The target is a CheW-like domain-containing protein from Bacillota.

Target sequence: MDYENIEEFEDIEFPWLIFKLNSNLYTVNSKLITSIVIKPDEMTFVPNVANYMSGLIHLRGNVVPLINLKALFKISSKNEDVNEEEQKDVKGMVIVLEKDNSFAGLIVDEVLSVENITIFEETEEIRKMYKSGFIKGVAKGQKNSDVFLILDEERIMSMA

Starting minibinder: QELEGKSLEEIKKYIREQRKKGKDEFIFKITKKNKKGKIVFKYLYFDISDNPAALDSALKILASFHKKPGGKVSVSVVQ

Here is the predicted structure of the unmutated complex.
Amino acid sequence: MDYENIEEFEDIEFPWLIFKLNSNLYTVNSKLITSIVIKPDEMTFVPNVANYMSGLIHLRGNVVPLINLKALFKISSKNEDVNEEEQKDVKGMVIVLEKDNSFAGLIVDEVLSVENITIFEETEEIRKMYKSGFIKGVAKGQKNSDVFLILDEERIMSMA
Amino acid sequence: QELEGKSLEEIKKYIREQRKKGKDEFIFKITKKNKKGKIVFKYLYFDISDNPAALDSALKILASFHKKPGGKVSVSVVQ
Repeated sequence: MDYENIEEFEDIEFPWLIFKLNSNLYTVNSKLITSIVIKPDEMTFVPNVANYMSGLIHLRGNVVPLINLKALFKISSKNEDVNEEEQKDVKGMVIVLEKDNSFAGLIVDEVLSVENITIFEETEEIRKMYKSGFIKGVAKGQKNSDVFLILDEERIMSMA
Repeated sequence: QELEGKSLEEIKKYIREQRKKGKDEFIFKITKKNKKGKIVFKYLYFDISDNPAALDSALKILASFHKKPGGKVSVSVVQ
């Protein structure tokens, strides 16, 4: 991504991608998304890294580290209630984000939809509610009571 | 094969036709004029093999740009 593309898209509104981890719904703005692919069967193993770093893939000339979001959020919570066997059974998707020429692929369970979100809260109280530190707010669907957890993509991408 | 400057429905039809031929990797180019009048580009790569939700997501992202004045969307098949 060159210099002009980043600044010149700042005043353009992008819709929000809705995805699923276990039973919860999450969202990230599509401005950062450059690819959505099926989780590949083959990855380059990287030794001596945290368990949420699943590996590397090459995608269209870029090396993309893959982050397992379920593993990442489990580590941040200090709670070990998550069933690892259930997480291993999900095939998954990869959402590739790019910012400042850095890439990260987020492994998620399912990509559901794209929404125009106009109702959201990004307060300190909400950040404290999610001890992982990777959730920066909540958003609400306009037609129902669905709650979408807004990713703090900068903090997530810094873990790669 | 490339589609440029077409309606969203024509893009959907092109994608479905290419998928029938076994092509599941697509590059989308989104072109827009910013407030300064400069033409800017964003490229999206999608692998939609066996995943209708990925196709729906790609089309919805493209639709958000296609509805805006001066927005153009192109699609091509990855070789």

All structures and outcomes here are computed, and no experiment backs them.

What happens when the binder's second strand takes three substitutions: phenylalanine 41 to asparagine, lysine 42 to arginine and aspartate 47 to valine?

Prediction: The mutant scores below its parent, the starting design, and cannot be placed reliably. In the parent, Lys42 hydrogen-bonds to the backbone of target Lys31 and Ile33, Asp47 pairs backbones with target Ile36, and Phe41 grazes target Phe9. Any of the substitutions could be responsible.

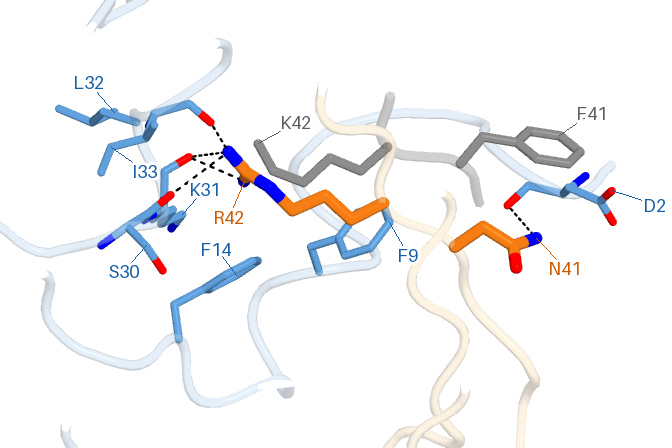
Lysine 42 to arginine and phenylalanine 41 to asparagine near target Phe9, Phe14, Lys31 and Ile33, with old side chains gray, new ones orange and target residues blue. In every panel, a dashed line is a polar contact in that particular model; the text counts only contacts that most of the models share.

What about serine 57 to glutamine and lysine 60 to arginine, in the binder's second helix?

Prediction: This mutant comes out far ahead and becomes the parent. Ser57 hardly reached the target, whereas Gln57 lies against target Met93, Glu110 and Val111 and hydrogen-bonds to the Val111 backbone. Lys60 rested on target Val114; Arg60 forms a salt bridge with target Glu110 and hydrogen-bonds to the Val111 and Leu112 backbone. Together, these long polar side chains probably anchor the helix to the target strand.

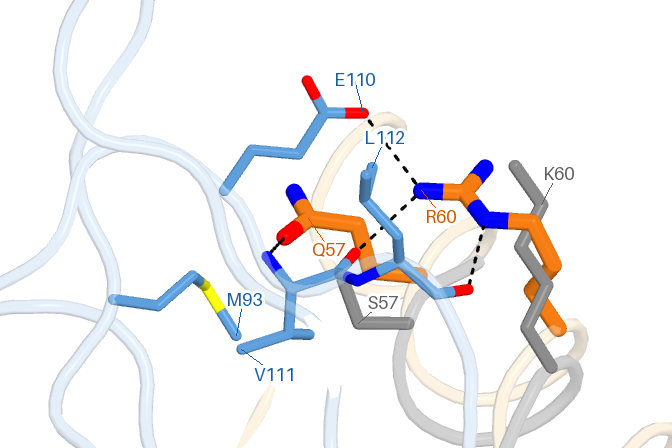
Serine 57 to glutamine and lysine 60 to arginine by target Met93 and Glu110 to Leu112, with the old binder overlaid on the new pose.

How do lysine 32 to isoleucine and tyrosine 45 to phenylalanine, on the first and second strands, fare?

Prediction: They fall far behind. Ile32 still touches target Ile12 and Phe14 but cannot make lysine's hydrogen bond to the Glu13 backbone. Phe45 keeps tyrosine's contacts, while the binder's Asp47 loses its backbone bond to target Ile38. These changes hardly explain so large a drop.

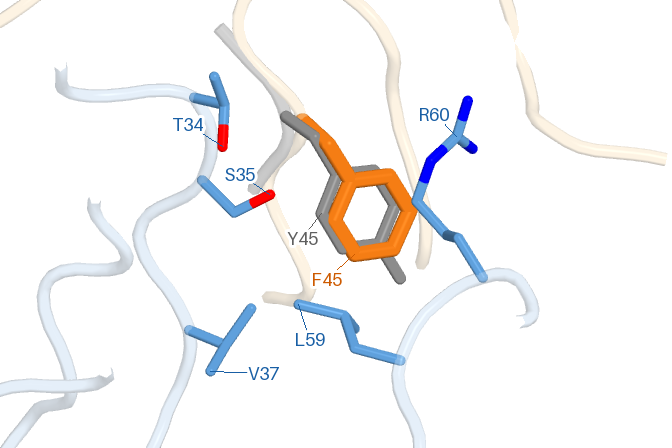
Tyrosine 45 to phenylalanine beside target Ser35, Val37, Leu59 and Arg60.

Suppose tyrosine 45 to phenylalanine comes with glutamine 57 to phenylalanine instead?

Prediction: The mutant scores far below the parent, with no dependable pose. A phenyl ring cannot supply Gln57's hydrogen bond to target Val111 and may be too bulky there, though its effect is not isolated.

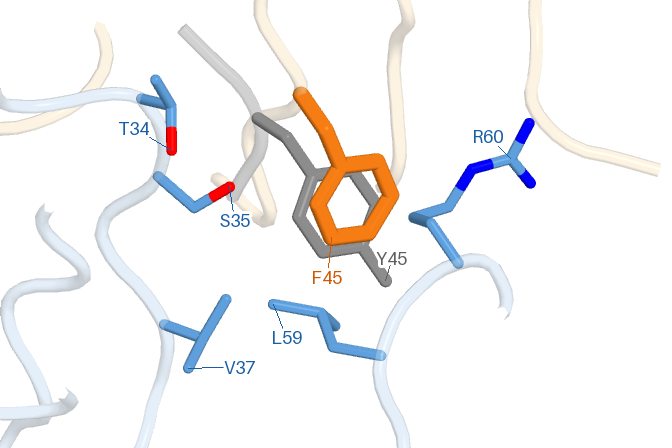
Tyrosine 45 to phenylalanine with target Thr34, Val37, Leu59 and Arg60.

What follows from aspartate 47 to valine, arginine 60 to lysine and, in the loop after the second helix, lysine 68 to arginine?

Prediction: The result is far behind the parent. Lys60 holds no lasting contact, suggesting that positive charge alone cannot replace arginine's branched hydrogen-bonding group. Val47 loses the backbone bond to target Ile38. Arg68 gives up lysine's bond to the target Val114 backbone, instead touching Pro15 and bonding to Asn116.

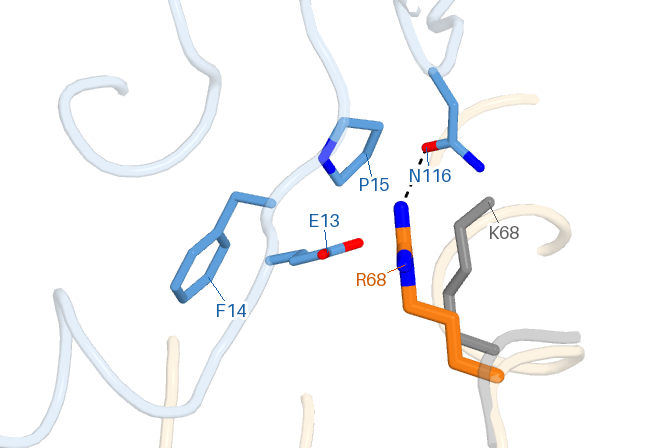
Lysine 68 to arginine near target Pro15 and Asn116, with the old binder overlaid on the new pose.

And isoleucine 11 to leucine in the first helix, with tyrosine 45 to phenylalanine and lysine 68 to leucine?

Prediction: This mutant comes out ahead and is the new parent. Leu68 trades lysine's contacts with target Val114 to Asn116 for a nonpolar one with Pro15, a plausible but unisolated source of the gain. Phe45 preserves the backbone pairing with target Thr34 and Ile36, and neither residue at position 11 engages the target.

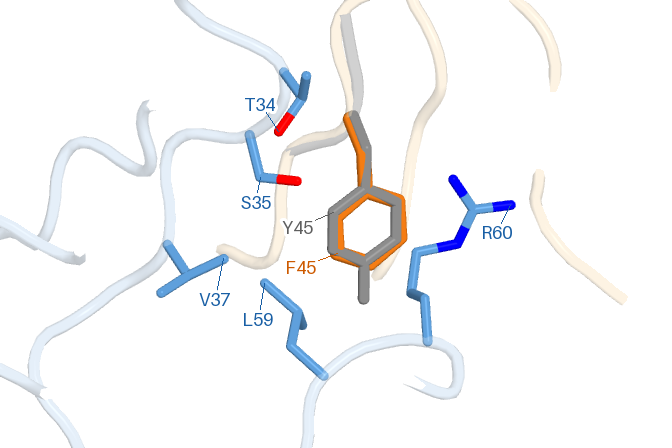
Tyrosine 45 to phenylalanine among target Ser35, Val37, Leu59 and Arg60.

Do glutamate 17 to aspartate, serine 49 to glycine and isoleucine 61 to valine matter?

Prediction: The mutant draws about level, so the parent stays. Position 17, in the first helix, makes no steady target contact. Gly49, in a loop, loosens from target Ile38, and the shorter Val61 only brushes target Val111 and Ser113, apparently at little cost.

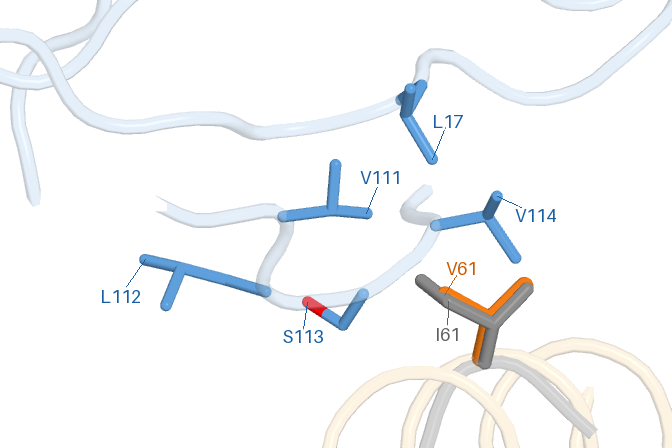
Isoleucine 61 to valine near target Leu17, Val111 and Ser113.

What comes of leucine 44 to serine on the second strand and serine 64 to valine on the second helix?

Prediction: The pair scores far below the parent and leaves the pose uncertain. Leu44 covered target Ile33 to Ile36, a stretch that small, polar serine probably fills poorly. Ser64 hydrogen-bonded to the target Val114 backbone, and valine has no hydroxyl to offer.

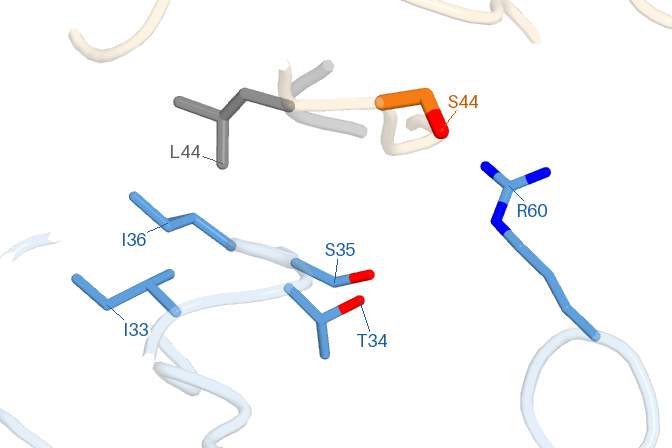
Leucine 44 to serine beside target Ile33 to Ile36.

How about isoleucine 39 to valine and isoleucine 48 to valine, at either end of the second strand?

Prediction: Little changes, and the parent is kept. Position 39 has no persistent target contact, and position 48 only skims target Ile38 with either side chain. The binder's Val40 loses touch with target Phe9 without evident penalty.

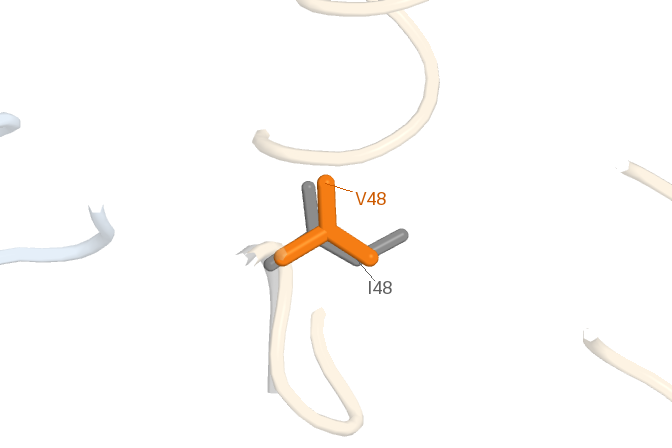
Isoleucine 48 to valine, with no target residue close enough to draw.

Where do the strand substitutions isoleucine 27 to glutamate, lysine 32 to isoleucine and valine 40 to alanine lead?

Prediction: They roughly tie with the parent, which stays. Glu27 gains a salt bridge with target Arg60. Ile32 exchanges the bond to target Glu13 for contact with Phe14, and Ala40 keeps target Ile12 but loses Phe9. Gains and losses may cancel, and Ile32 is evidently tolerable in this setting.

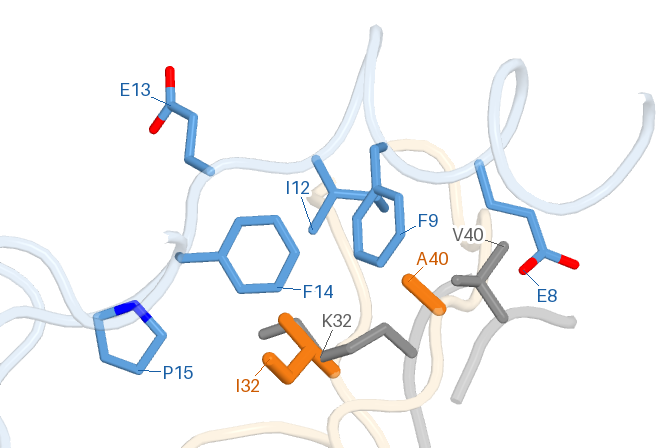
Lysine 32 to isoleucine and valine 40 to alanine near target Phe9, Ile12, Glu13 and Phe14.

What of lysine 32 to glutamate, phenylalanine 45 to lysine and serine 64 to leucine?

Prediction: The mutant lands far behind, without a trustworthy pose. Glu32 brings negative charge near target Glu13, Lys45 replaces a ring lying against target Val37, Leu59 and Arg60 with a positive charge, and Leu64 lacks serine's hydroxyl. Each could contribute.

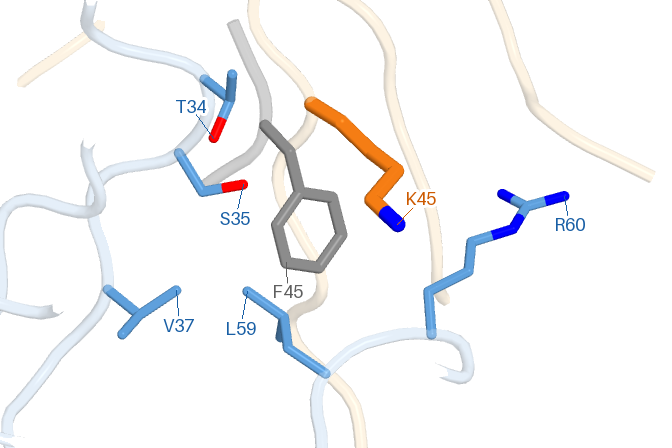
Phenylalanine 45 to lysine by target Val37, Leu59 and Arg60.

How does the binder respond to isoleucine 48 to arginine and, in the second helix, phenylalanine 65 to leucine?

Prediction: It scores far below the parent. Arg48 settles against target Ile38, while Leu65 retains target Val114 but loses phenylalanine's reach to Pro15. The pose shifts, and the binder's Lys42 leaves target Phe14. The larger ring may help seat the helix, although Arg48 could also drive the shift.

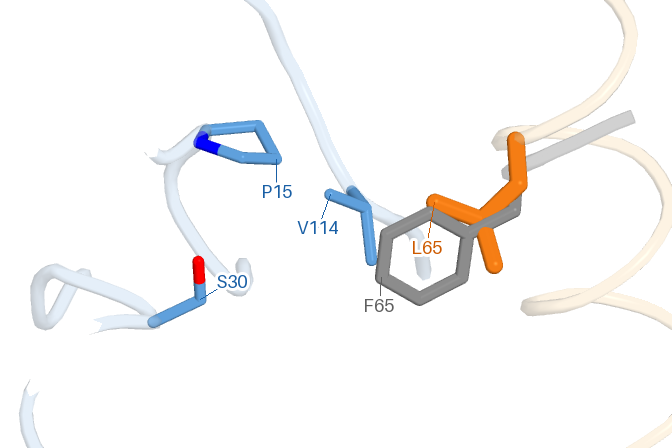
Phenylalanine 65 to leucine near target Pro15 and Val114.

What do lysine 38 to arginine, tyrosine 43 to phenylalanine and phenylalanine 45 to tyrosine do to the second strand?

Prediction: The score is about even, leaving the parent in place. Arg38 preserves the salt bridge with target Glu8, position 43 stays marginal, and Tyr45 repeats phenylalanine's contacts. The hydroxyl at 45 seems to matter little.

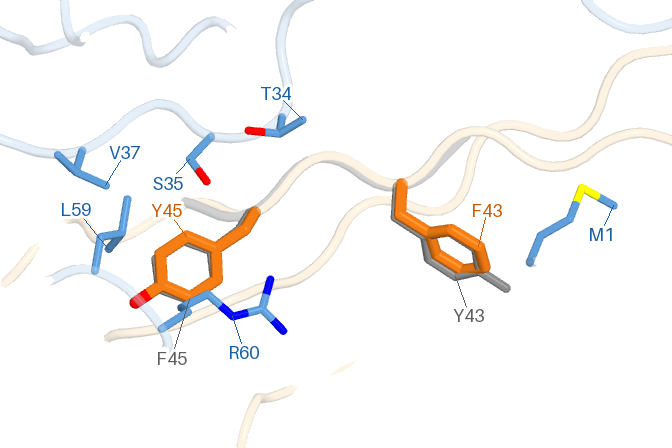
Phenylalanine 45 to tyrosine and tyrosine 43 to phenylalanine near target Thr34, Val37, Leu59 and Arg60.

What if tyrosine 43 to phenylalanine joins asparagine 51 to tyrosine, in a loop, and serine 64 to glycine?

Prediction: This mutant comes out behind. Tyr51 keeps target Ile38 and adds a bond to the Lys91 backbone, while Phe43 remains peripheral. Gly64 loses the hydrogen bond to target Val114 and may loosen the helix, perhaps outweighing the added contact.

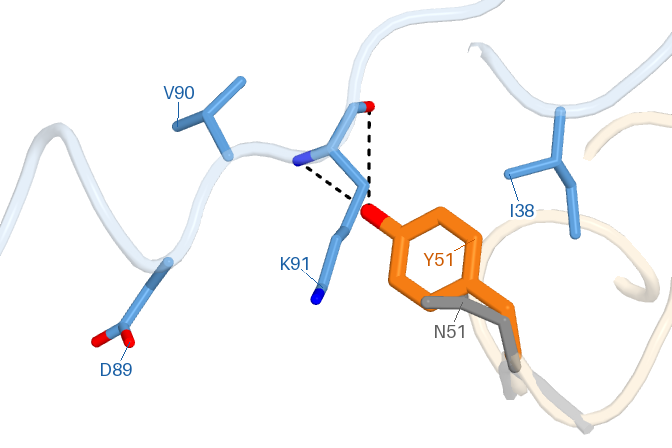
Asparagine 51 to tyrosine beside target Ile38 and Lys91.

How does the second strand take lysine 42 to glutamate, leucine 44 to tyrosine and phenylalanine 45 to threonine?

Prediction: The mutant ends up far below the parent. Glu42 and Tyr44 both hydrogen-bond to target Ser30, but lysine's bonds to the target Lys31 and Ile33 backbone vanish. Thr45 loses the ring's contacts and the pairing with target Thr34, and Asp47 unpairs from target Ile36 and Ile38. The strand appears to be peeling away.

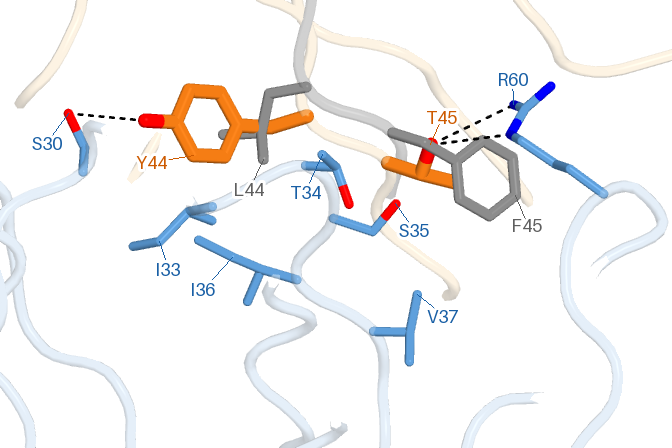
Phenylalanine 45 to threonine and leucine 44 to tyrosine along target Ser30 and Ile33 to Val37.

Does pairing glutamate 17 to aspartate with isoleucine 48 to valine move the score?

Prediction: It stays about the same, and the parent stands. Position 17 still has no steady target contact, and Val48 only grazes target Ile38, so these conservative substitutions probably have little to disturb.

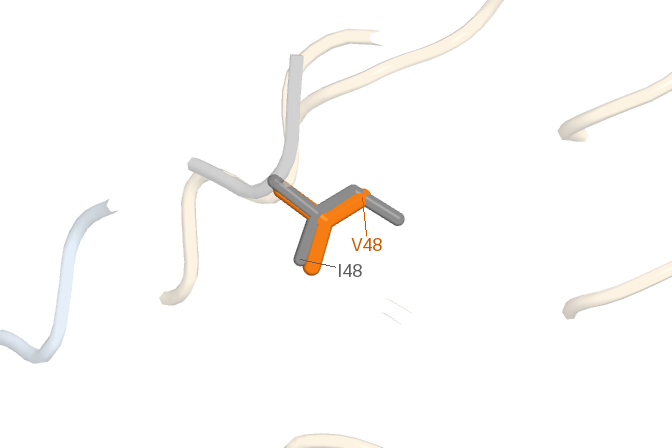
Isoleucine 48 to valine, with no target residue within drawing range.

The best design carries Leu11, Phe45, Gln57, Arg60 and Leu68. It comes out far ahead of the start in the prediction, with a confidently modelled interface.

Final sequence: QELEGKSLEELKKYIREQRKKGKDEFIFKITKKNKKGKIVFKYLFFDISDNPAALDQALRILASFHKLPGGKVSVSVVQ

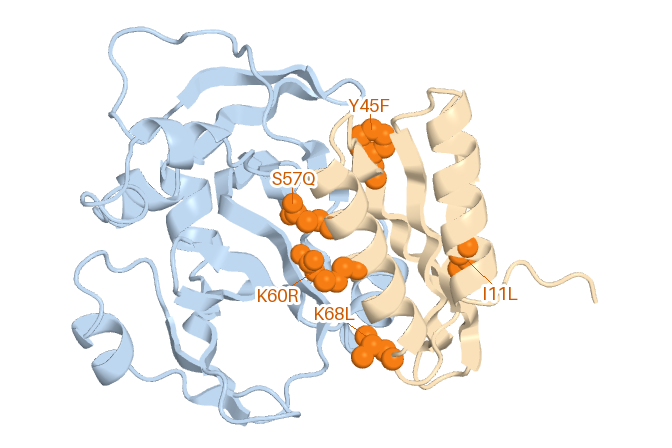
The final complex, with the target pale blue, the binder pale orange and side chains that differ from the start as orange spheres.

The predictions favor a binder that pairs a strand with target Thr34 to Ile38 and lays a helix along target Glu110 to Val114. On the binder's strand, they favor Lys42 bonding to the target backbone, nonpolar Leu44, either phenylalanine or tyrosine at 45, and Asp47. On the helix, they favor Gln57 and Arg60 for backbone hydrogen bonds and the salt bridge to target Glu110, with small, polar Ser64 bonding to target Val114. Phe65 and Leu68 give nonpolar cover to target Pro15.

Conservative substitutions at binder positions 17, 38, 39, 43, 48 and 61 appear tolerated. The predictions discourage losing the ring at 45 or 65, placing a ring at 57, valine at 47 or lysine at 60, and replacing Lys42, Leu44 or Ser64. Because substitutions always came in groups, each preference remains an inference.